# Fitting an antibody to the acidic face of a DUF433 protein

A glutamate sat in a loop of the target, a bacterial DUF433 domain-containing protein, flanked by a tyrosine and an aspirate just past the end of a helix. An antibody Fv was varied against this acidic patch, with each variant built on the best design so far, called the reference. All structures and binding effects here were predicted rather than measured.

Target sequence: MLDKRITIDPSICHGKPCIRGLRYPIEDILEWLASGMSIEEILADYEDLERADILASLDYAARLAQIKRVDRLVS

Starting Fv: VH: EVQLVQSGAEVKKPGASVKVSCKASGYTFTSRSMHWVRQAPGQGLEWIGYIRLNSGDTTYARKFQGRVTMTADTSTSTVYMELSSLRSEDTAVYYCARRLSKDVNAFDYWGQGTLVTVSS VL: DVQVTQSPSSLSASVGDRVTITCRSSQSVYRERRGNLLSWYLHKPGKAPQLLIYEASNRLSGVPDRFSGSGSGTDFTLTISSLQPEDFATYYCQQSRKLPFTFGQGTKVEIK

Folding the sequences together gives this model.
Amino acid sequence: MLDKRITIDPSICHGKPCIRGLRYPIEDILEWLASGMSIEEILADYEDLERADILASLDYAARLAQIKRVDRLVS
Amino acid sequence: EVQLVQSGAEVKKPGASVKVSCKASGYTFTSRSMHWVRQAPGQGLEWIGYIRLNSGDTTYARKFQGRVTMTADTSTSTVYMELSSLRSEDTAVYYCARRLSKDVNAFDYWGQGTLVTVSS
Amino acid sequence: DVQVTQSPSSLSASVGDRVTITCRSSQSVYRERRGNLLSWYLHKPGKAPQLLIYEASNRLSGVPDRFSGSGSGTDFTLTISSLQPEDFATYYCQQSRKLPFTFGQGTKVEIK
């Protein structure tokens, strides 16, 4: 469900993971949350975002945080 | 042309509820959120909350949480704001106001206002 | 809540005068990539408020060019370059950076 909200399209935001083909990179959403914005403030400020989009961004980050030793092997 | 037409003035007793309507025309109703703002006599403007018309999701200022309910009827392009447990300090002109665009959270069109008077 | 304070609370002016109203917020209203989330409204008794300026300096389409907005962060100014008879009203600034959205207390511009 949340996975279907994340799009990777070379023509949108330089191929970064974005929300539903819109110009909302997941990294921007995560940065807004990290800066102390509430989900409600993000939704009030960005009318074409939905709560599920914010949750999808968090889910994406949670999956990346579960990657253990692979990053060290690649770097 | 964009218009927001609100229901008429109401006189209520303390403890009652009031439901104010706001009928939108001249644009795609679900394309913009609708906000509610009030002005008590001799006071400034006070934001109450808003409803996202593409989803029905609502957000209310903490001061009104538990007493206000915003709903919409897409078939009639009408937004409703219901305020319960009325007190004399709820006497005010209540406005509906449309968000300017998906990217700008300012209010470009306002209803004409609905005076709600709460008195014994 | 973000407090928004206007100055002056009222002023008297004549047609043709240059009028300046200031707005100060208790916290920055700047949003990276969006700008300063501050709006200016004109309000006459018995009428709905009218949006003049959004995002500190953007004039709404149809608003006369005698209205201009400036400022950043916490300090903002609305300027009316040559006051007209229809400009006698109460002016409000409003921040939309944080919930709840808040308005200044208003500045009443009266005929001298």

The prefixes H: and L: mark the antibody's heavy and light chains, each numbered sequentially. Target residues, like that glutamate, E47, have no prefix.

## The heavy chain around E47

The first variant paired H:R52->D in CDR-H2 with L:L99->V in CDR-L3. The arginine had hydrogen-bonded to the backbones of L43, E47 and L49, while the leucine rested against E40 and E41. The predicted call was reduced binding. No reliable pose emerged, but aspartate cannot replace arginine as a hydrogen-bond donor, which may have contributed.

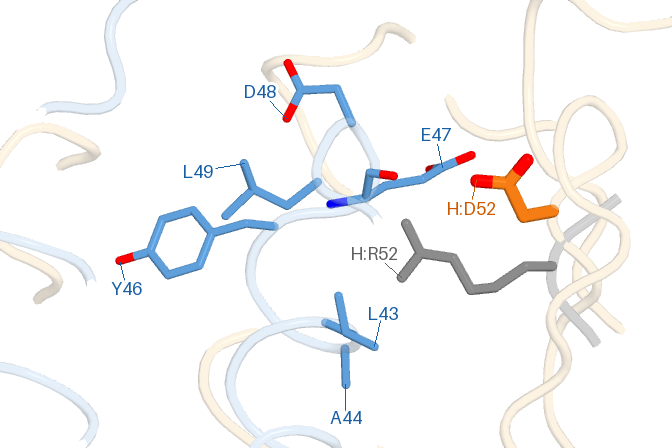
H:R52->D near L43, E47 and L49, with the old side chain gray, the new one orange and target residues blue. In every panel, a dashed line is a polar contact in that particular model; the discussion ignores those that don't recur across predictions.

H:K102->P in CDR-H3 came with L:L37->H in CDR-L1. The lysine had formed a salt bridge with D48, and the leucine had grazed D45. This variant roughly matched the reference in predicted binding and was not kept. Its placement was uncertain, though the result hinted that the bridge was dispensable.

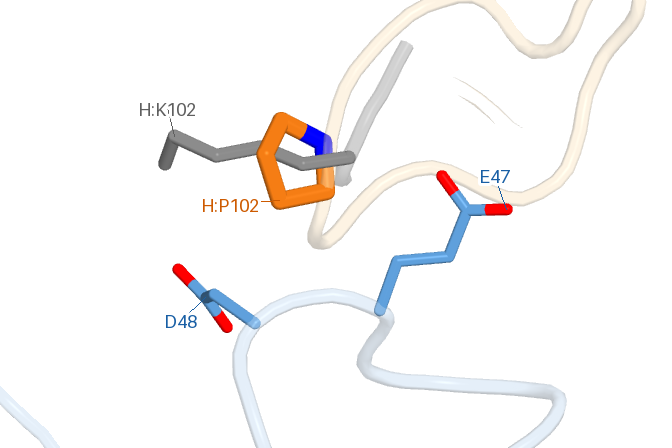
H:K102->P beside E47 and D48.

H:R99->K changed a CDR-H3 arginine that bridged to E47 and hydrogen-bonded to the backbones of A44 and D45. Predicted affinity rose sharply, making this the reference. Lysine kept those contacts, while H:K102 settled against E47 and D48, and H:D103 against Y46. Its smaller charged tip may have let the whole loop fit more closely.

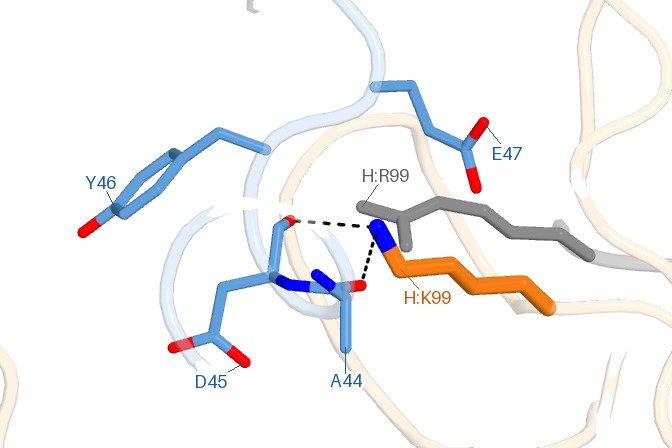
H:R99->K among A44, D45, Y46 and E47.

## Along the helix from E41 to D45

H:S33->K in CDR-H1 was combined with L:R31->L in CDR-L1. The serine had hydrogen-bonded to E47; the arginine had bridged to D45, bonded to Y46 and leaned on M37. Once both were introduced, the modelled interaction weakened greatly, leaving no dependable pose. Crowding near E47 or loss of the arginine's polar contacts could have been responsible.

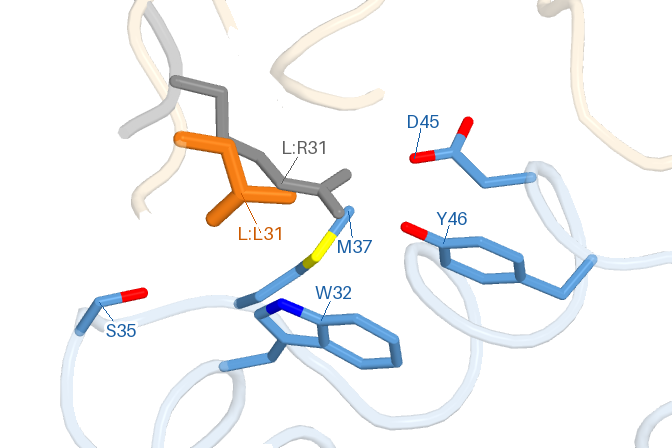
L:R31->L near M37, D45 and Y46.

L:R97->Q removed a CDR-L3 charge that only skimmed S35, M37 and E41. The reference remained the better predicted binder. Glutamine still brushed E41, but L:R31 lost its hold on Y46. The arginine may have supported its neighbors' positions or attracted the acidic surface from a distance.

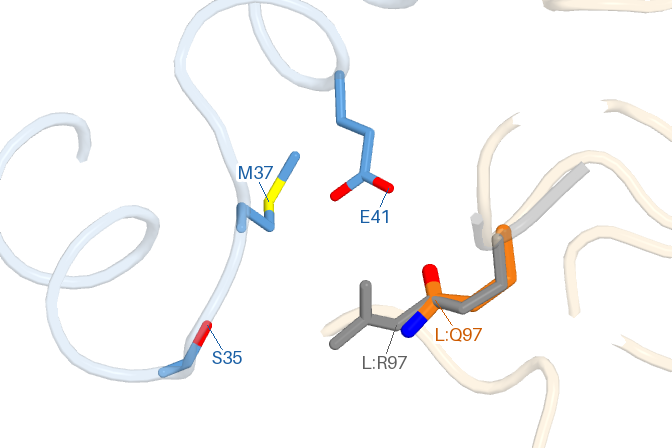
L:R97->Q beside S35, M37 and E41.

L:K98->Y and L:L99->P altered the same loop. The lysine had lightly touched G36 and E41, while the leucine lay against E40 and E41, its backbone hydrogen-bonded to the latter. The prediction was much weaker binding. No trustworthy pose showed why, although this pair removed both a positive charge and a backbone NH.

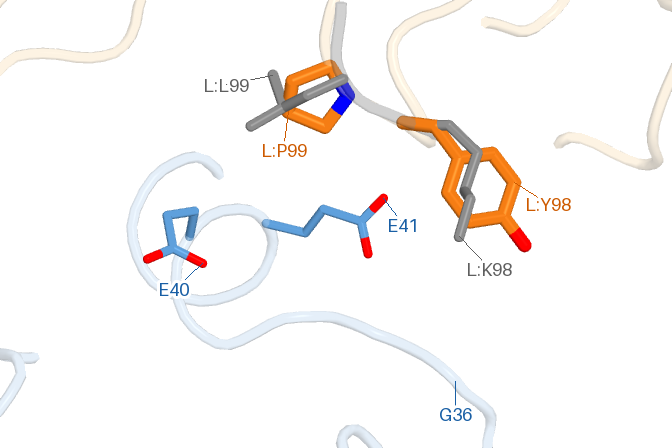
L:K98->Y and L:L99->P near G36, E40 and E41.

## CDR-H2 and CDR-L3

H:R52->D was then tested alone, again replacing the donor to the backbones of L43, E47 and L49. It fell far short of the reference in predicted binding. The geometry was unresolved, but a carboxylate would plausibly be unwelcome among backbone oxygens and beside E47.

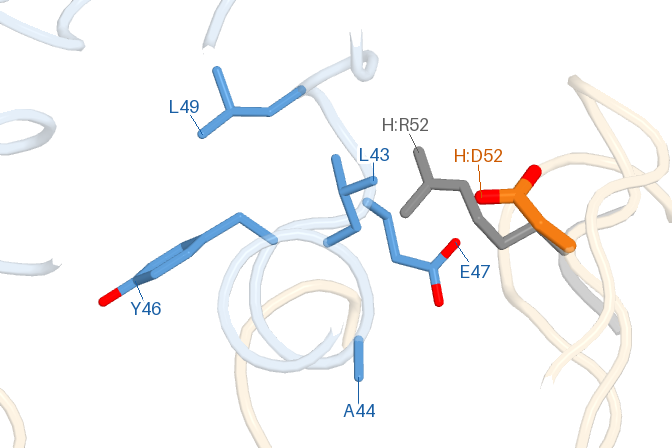
H:R52->D laid onto the earlier design's pose, near L43, E47 and L49.

H:D57->E lengthened a CDR-H2 residue with no lasting target contact, and L:S96->T enlarged a CDR-L3 residue at the fringe of D45. Computed affinity rose, and both were carried forward. Glutamate formed a salt bridge with the target's R51, while threonine stayed marginal. The extra reach offered a plausible explanation, though neither mutation was tested alone.

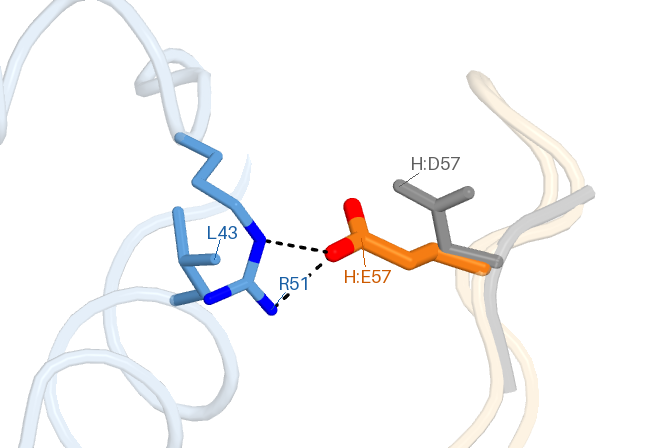
H:D57->E with L43 and R51.

Next came H:N54->K and L:L99->R. The CDR-H2 asparagine had hydrogen-bonded to the E47 backbone, and the leucine had contacted E40 and E41. The predicted interaction strengthened, and this variant became the reference. Arginine stayed against E41 and added a salt bridge to D45, whereas lysine hardly reached E47, and H:Y50 and H:R52 gave up some hydrogen bonds. Added positive charge from either mutation may have outweighed those losses.

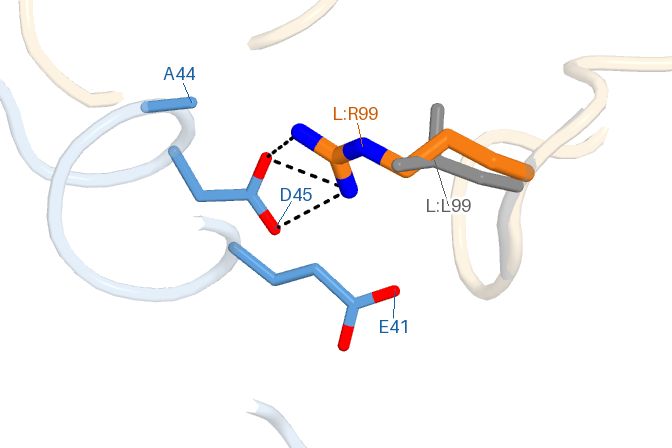
L:L99->R near E41, A44 and D45, with the old binder laid onto the new pose.

## CDR-L1 beside W32 and Y46

L:L37->Y put an aromatic ring where leucine had made no consistent contact. The variant was predicted to bind about as well as the reference, which stayed in place. Tyrosine hydrogen-bonded to Y46, but L:R31 stopped nestling against that residue and L:E32 lost its backbone bond to W32. Gains and losses apparently cancelled.

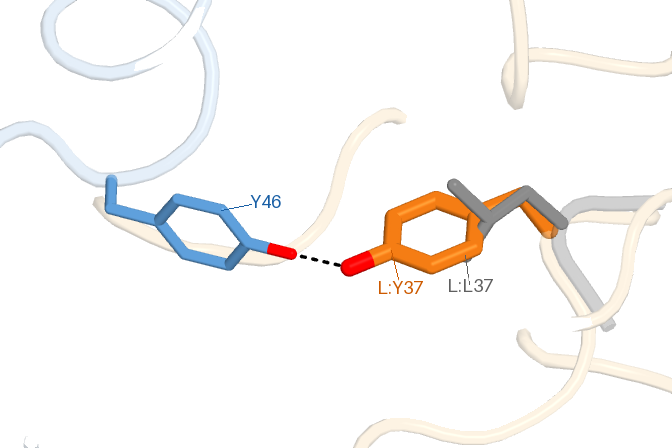
L:L37->Y next to Y46.

L:R34->A trimmed an arginine that lay against W32 and Y46. The predicted call was essentially no change, and it was not adopted. Alanine scarcely reached Y46, but L:R33 left its D28 salt bridge to lie against Y24 and W32, perhaps covering for the missing side chain.

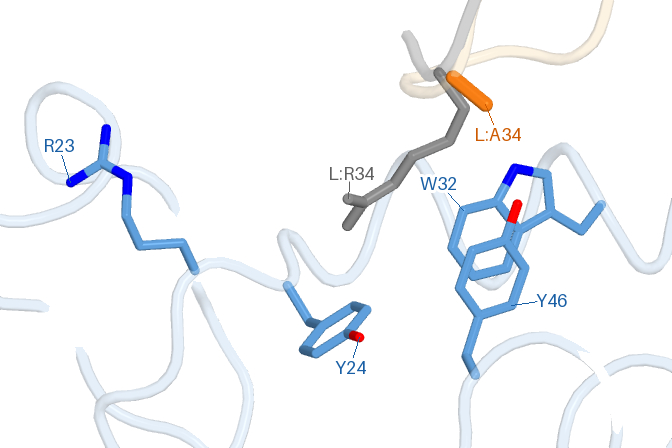
L:R34->A near R23, Y24, W32 and Y46.

## The stretch from L43 to D48

H:R52->K accompanied H:K102->S. The arginine had touched L43 and A44, bonding to the L43 backbone, and the lysine had bridged to D48. This design equalled the reference in modelled binding, more or less, and did not replace it. H:K52 preserved the L43 bond, while serine hydrogen-bonded to D48 and retained a backbone link to E47. Both seemed adequate substitute donors.

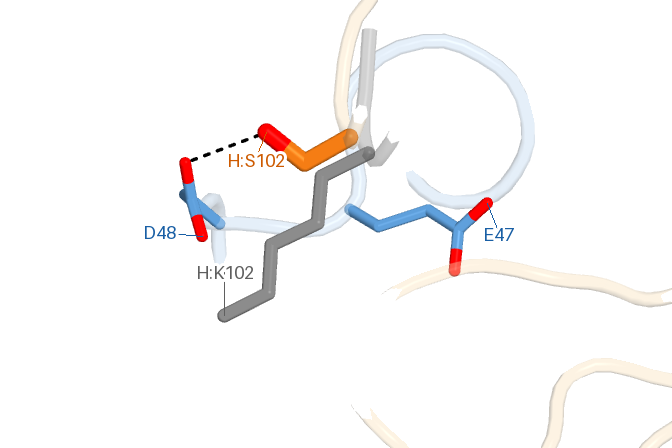
H:K102->S beside E47 and D48.

H:K99->R and L:R99->L restored two starting residues, replacing side chains that bridged to E47 and D45, respectively. Predicted affinity fell. The pose shifted, the light-chain bridge disappeared, H:K102 lost its backbone link to E47, and H:D103 left Y46. Some CDR-H2 hydrogen bonds returned, but apparently could not compensate.

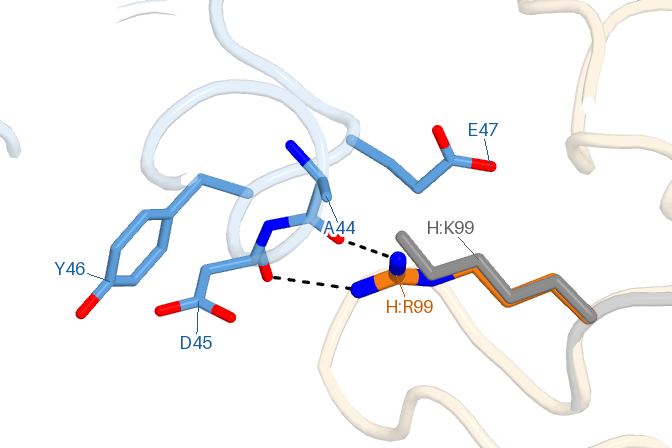
H:K99->R near A44, D45 and E47, with the old binder laid onto the new pose.

## CDR-H1 and the light-chain loops

H:R32->K changed a residue at the edge of E47, while L:R34->V replaced the arginine against W32 and Y46. Together they weakened the computed interaction severely, with no credible pose to explain it. Since alanine had been tolerated in place of L:R34, valine's branching or the heavy-chain mutation seemed likelier causes than simply losing that arginine.

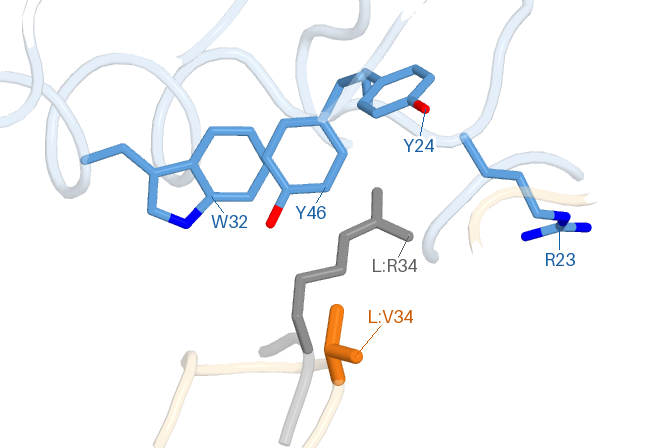
L:R34->V laid onto the earlier design's pose, near Y24, W32 and Y46.

H:S33->N was paired with L:E32->K. The serine's backbone had bonded to E47; the glutamate had sat against the like-charged E31, with a backbone bond to W32. The reference was about matched as a predicted binder and was retained. Asparagine added a bond to the A44 backbone, but lysine made only glancing contact with E31 and W32. Lost contacts may have offset the new bond and any relief from repulsion.

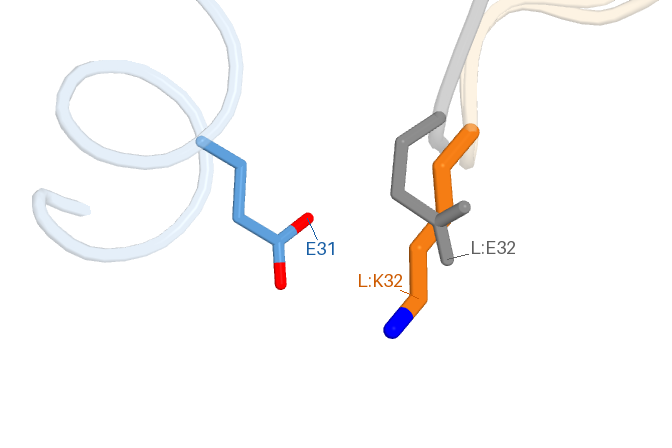
L:E32->K beside E31.

L:E32->K was also combined with L:R99->A, replacing both the glutamate beside E31 and the arginine that met E41 and D45. The prediction was a steep loss of binding, and the pose could not be assigned reliably. Because the lysine had been tolerated in the previous pairing, suspicion fell on alanine, which cannot form a salt bridge.

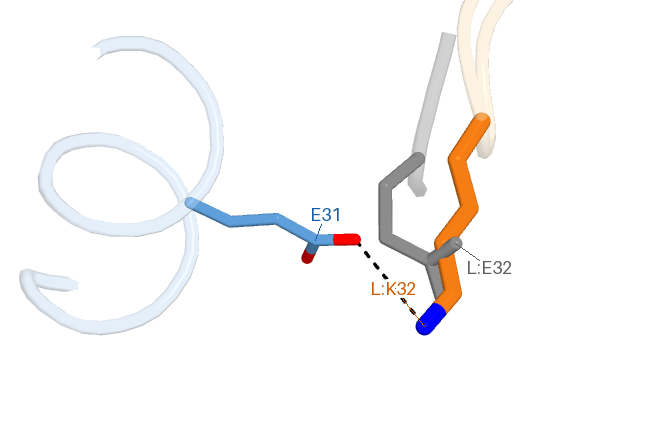
L:E32->K with the target's E31.

H:S33->N was likewise tried with L:R99->P, changing the serine at E47 and the arginine at D45. This variant greatly underperformed the reference in predicted binding. Asparagine still engaged E47, but proline lay against A44 in a shifted pose, and H:K99 lost its bond to the D45 backbone. Given asparagine's earlier tolerance, proline's rigidity and lack of charge were the likelier causes.

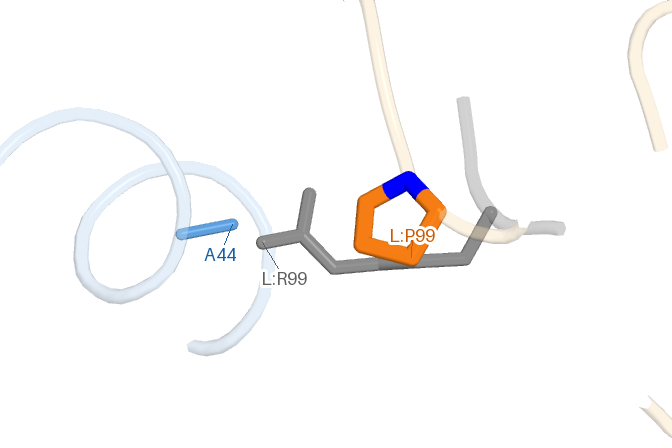
L:R99->P beside A44, with the old binder laid onto the new pose.

## The whole interface

The best design carried H:N54->K, H:D57->E, H:R99->K, L:S96->T and L:L99->R. It was predicted to bind far better than the start, with moderate confidence in its modelled interface.

Final Fv: VH: EVQLVQSGAEVKKPGASVKVSCKASGYTFTSRSMHWVRQAPGQGLEWIGYIRLKSGETTYARKFQGRVTMTADTSTSTVYMELSSLRSEDTAVYYCARKLSKDVNAFDYWGQGTLVTVSS VL: DVQVTQSPSSLSASVGDRVTITCRSSQSVYRERRGNLLSWYLHKPGKAPQLLIYEASNRLSGVPDRFSGSGSGTDFTLTISSLQPEDFATYYCQQTRKRPFTFGQGTKVEIK

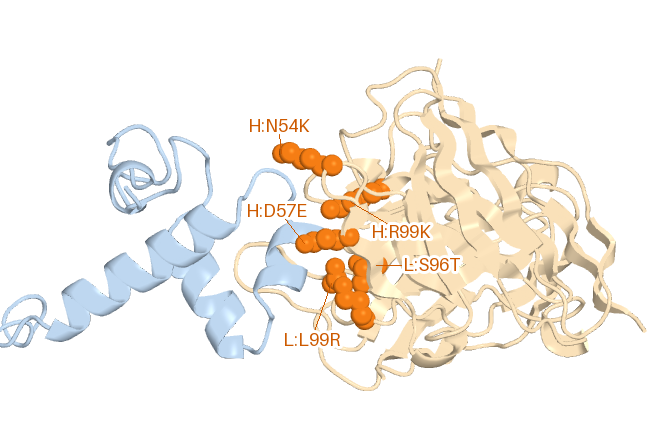
The final complex, with the target pale blue, the binder pale orange and the mutated side chains as orange spheres.

The predictions favored positive side chains and hydrogen-bond donors around the target's acidic helix end. The clearest preference was for lysine over arginine at H:99, pairing with E47 while bonding to the A44 and D45 backbones. H:52 suited a long, basic donor near L43, and the best design met D45 with arginines at L:31 and L:99, although those two were only varied alongside other mutations. Even the peripheral L:97 favored arginine over glutamine.

There was more latitude at H:102 and L:37, and L:34 accepted alanine. The predictions argued against an acid at H:52 and, less directly, against alanine or proline at L:99 or combining lysine at H:33 with leucine at L:31. An extra hydrogen bond brought no predicted gain in variants that gave up other contacts in exchange, so each new contact had to be weighed against what its neighbors lost.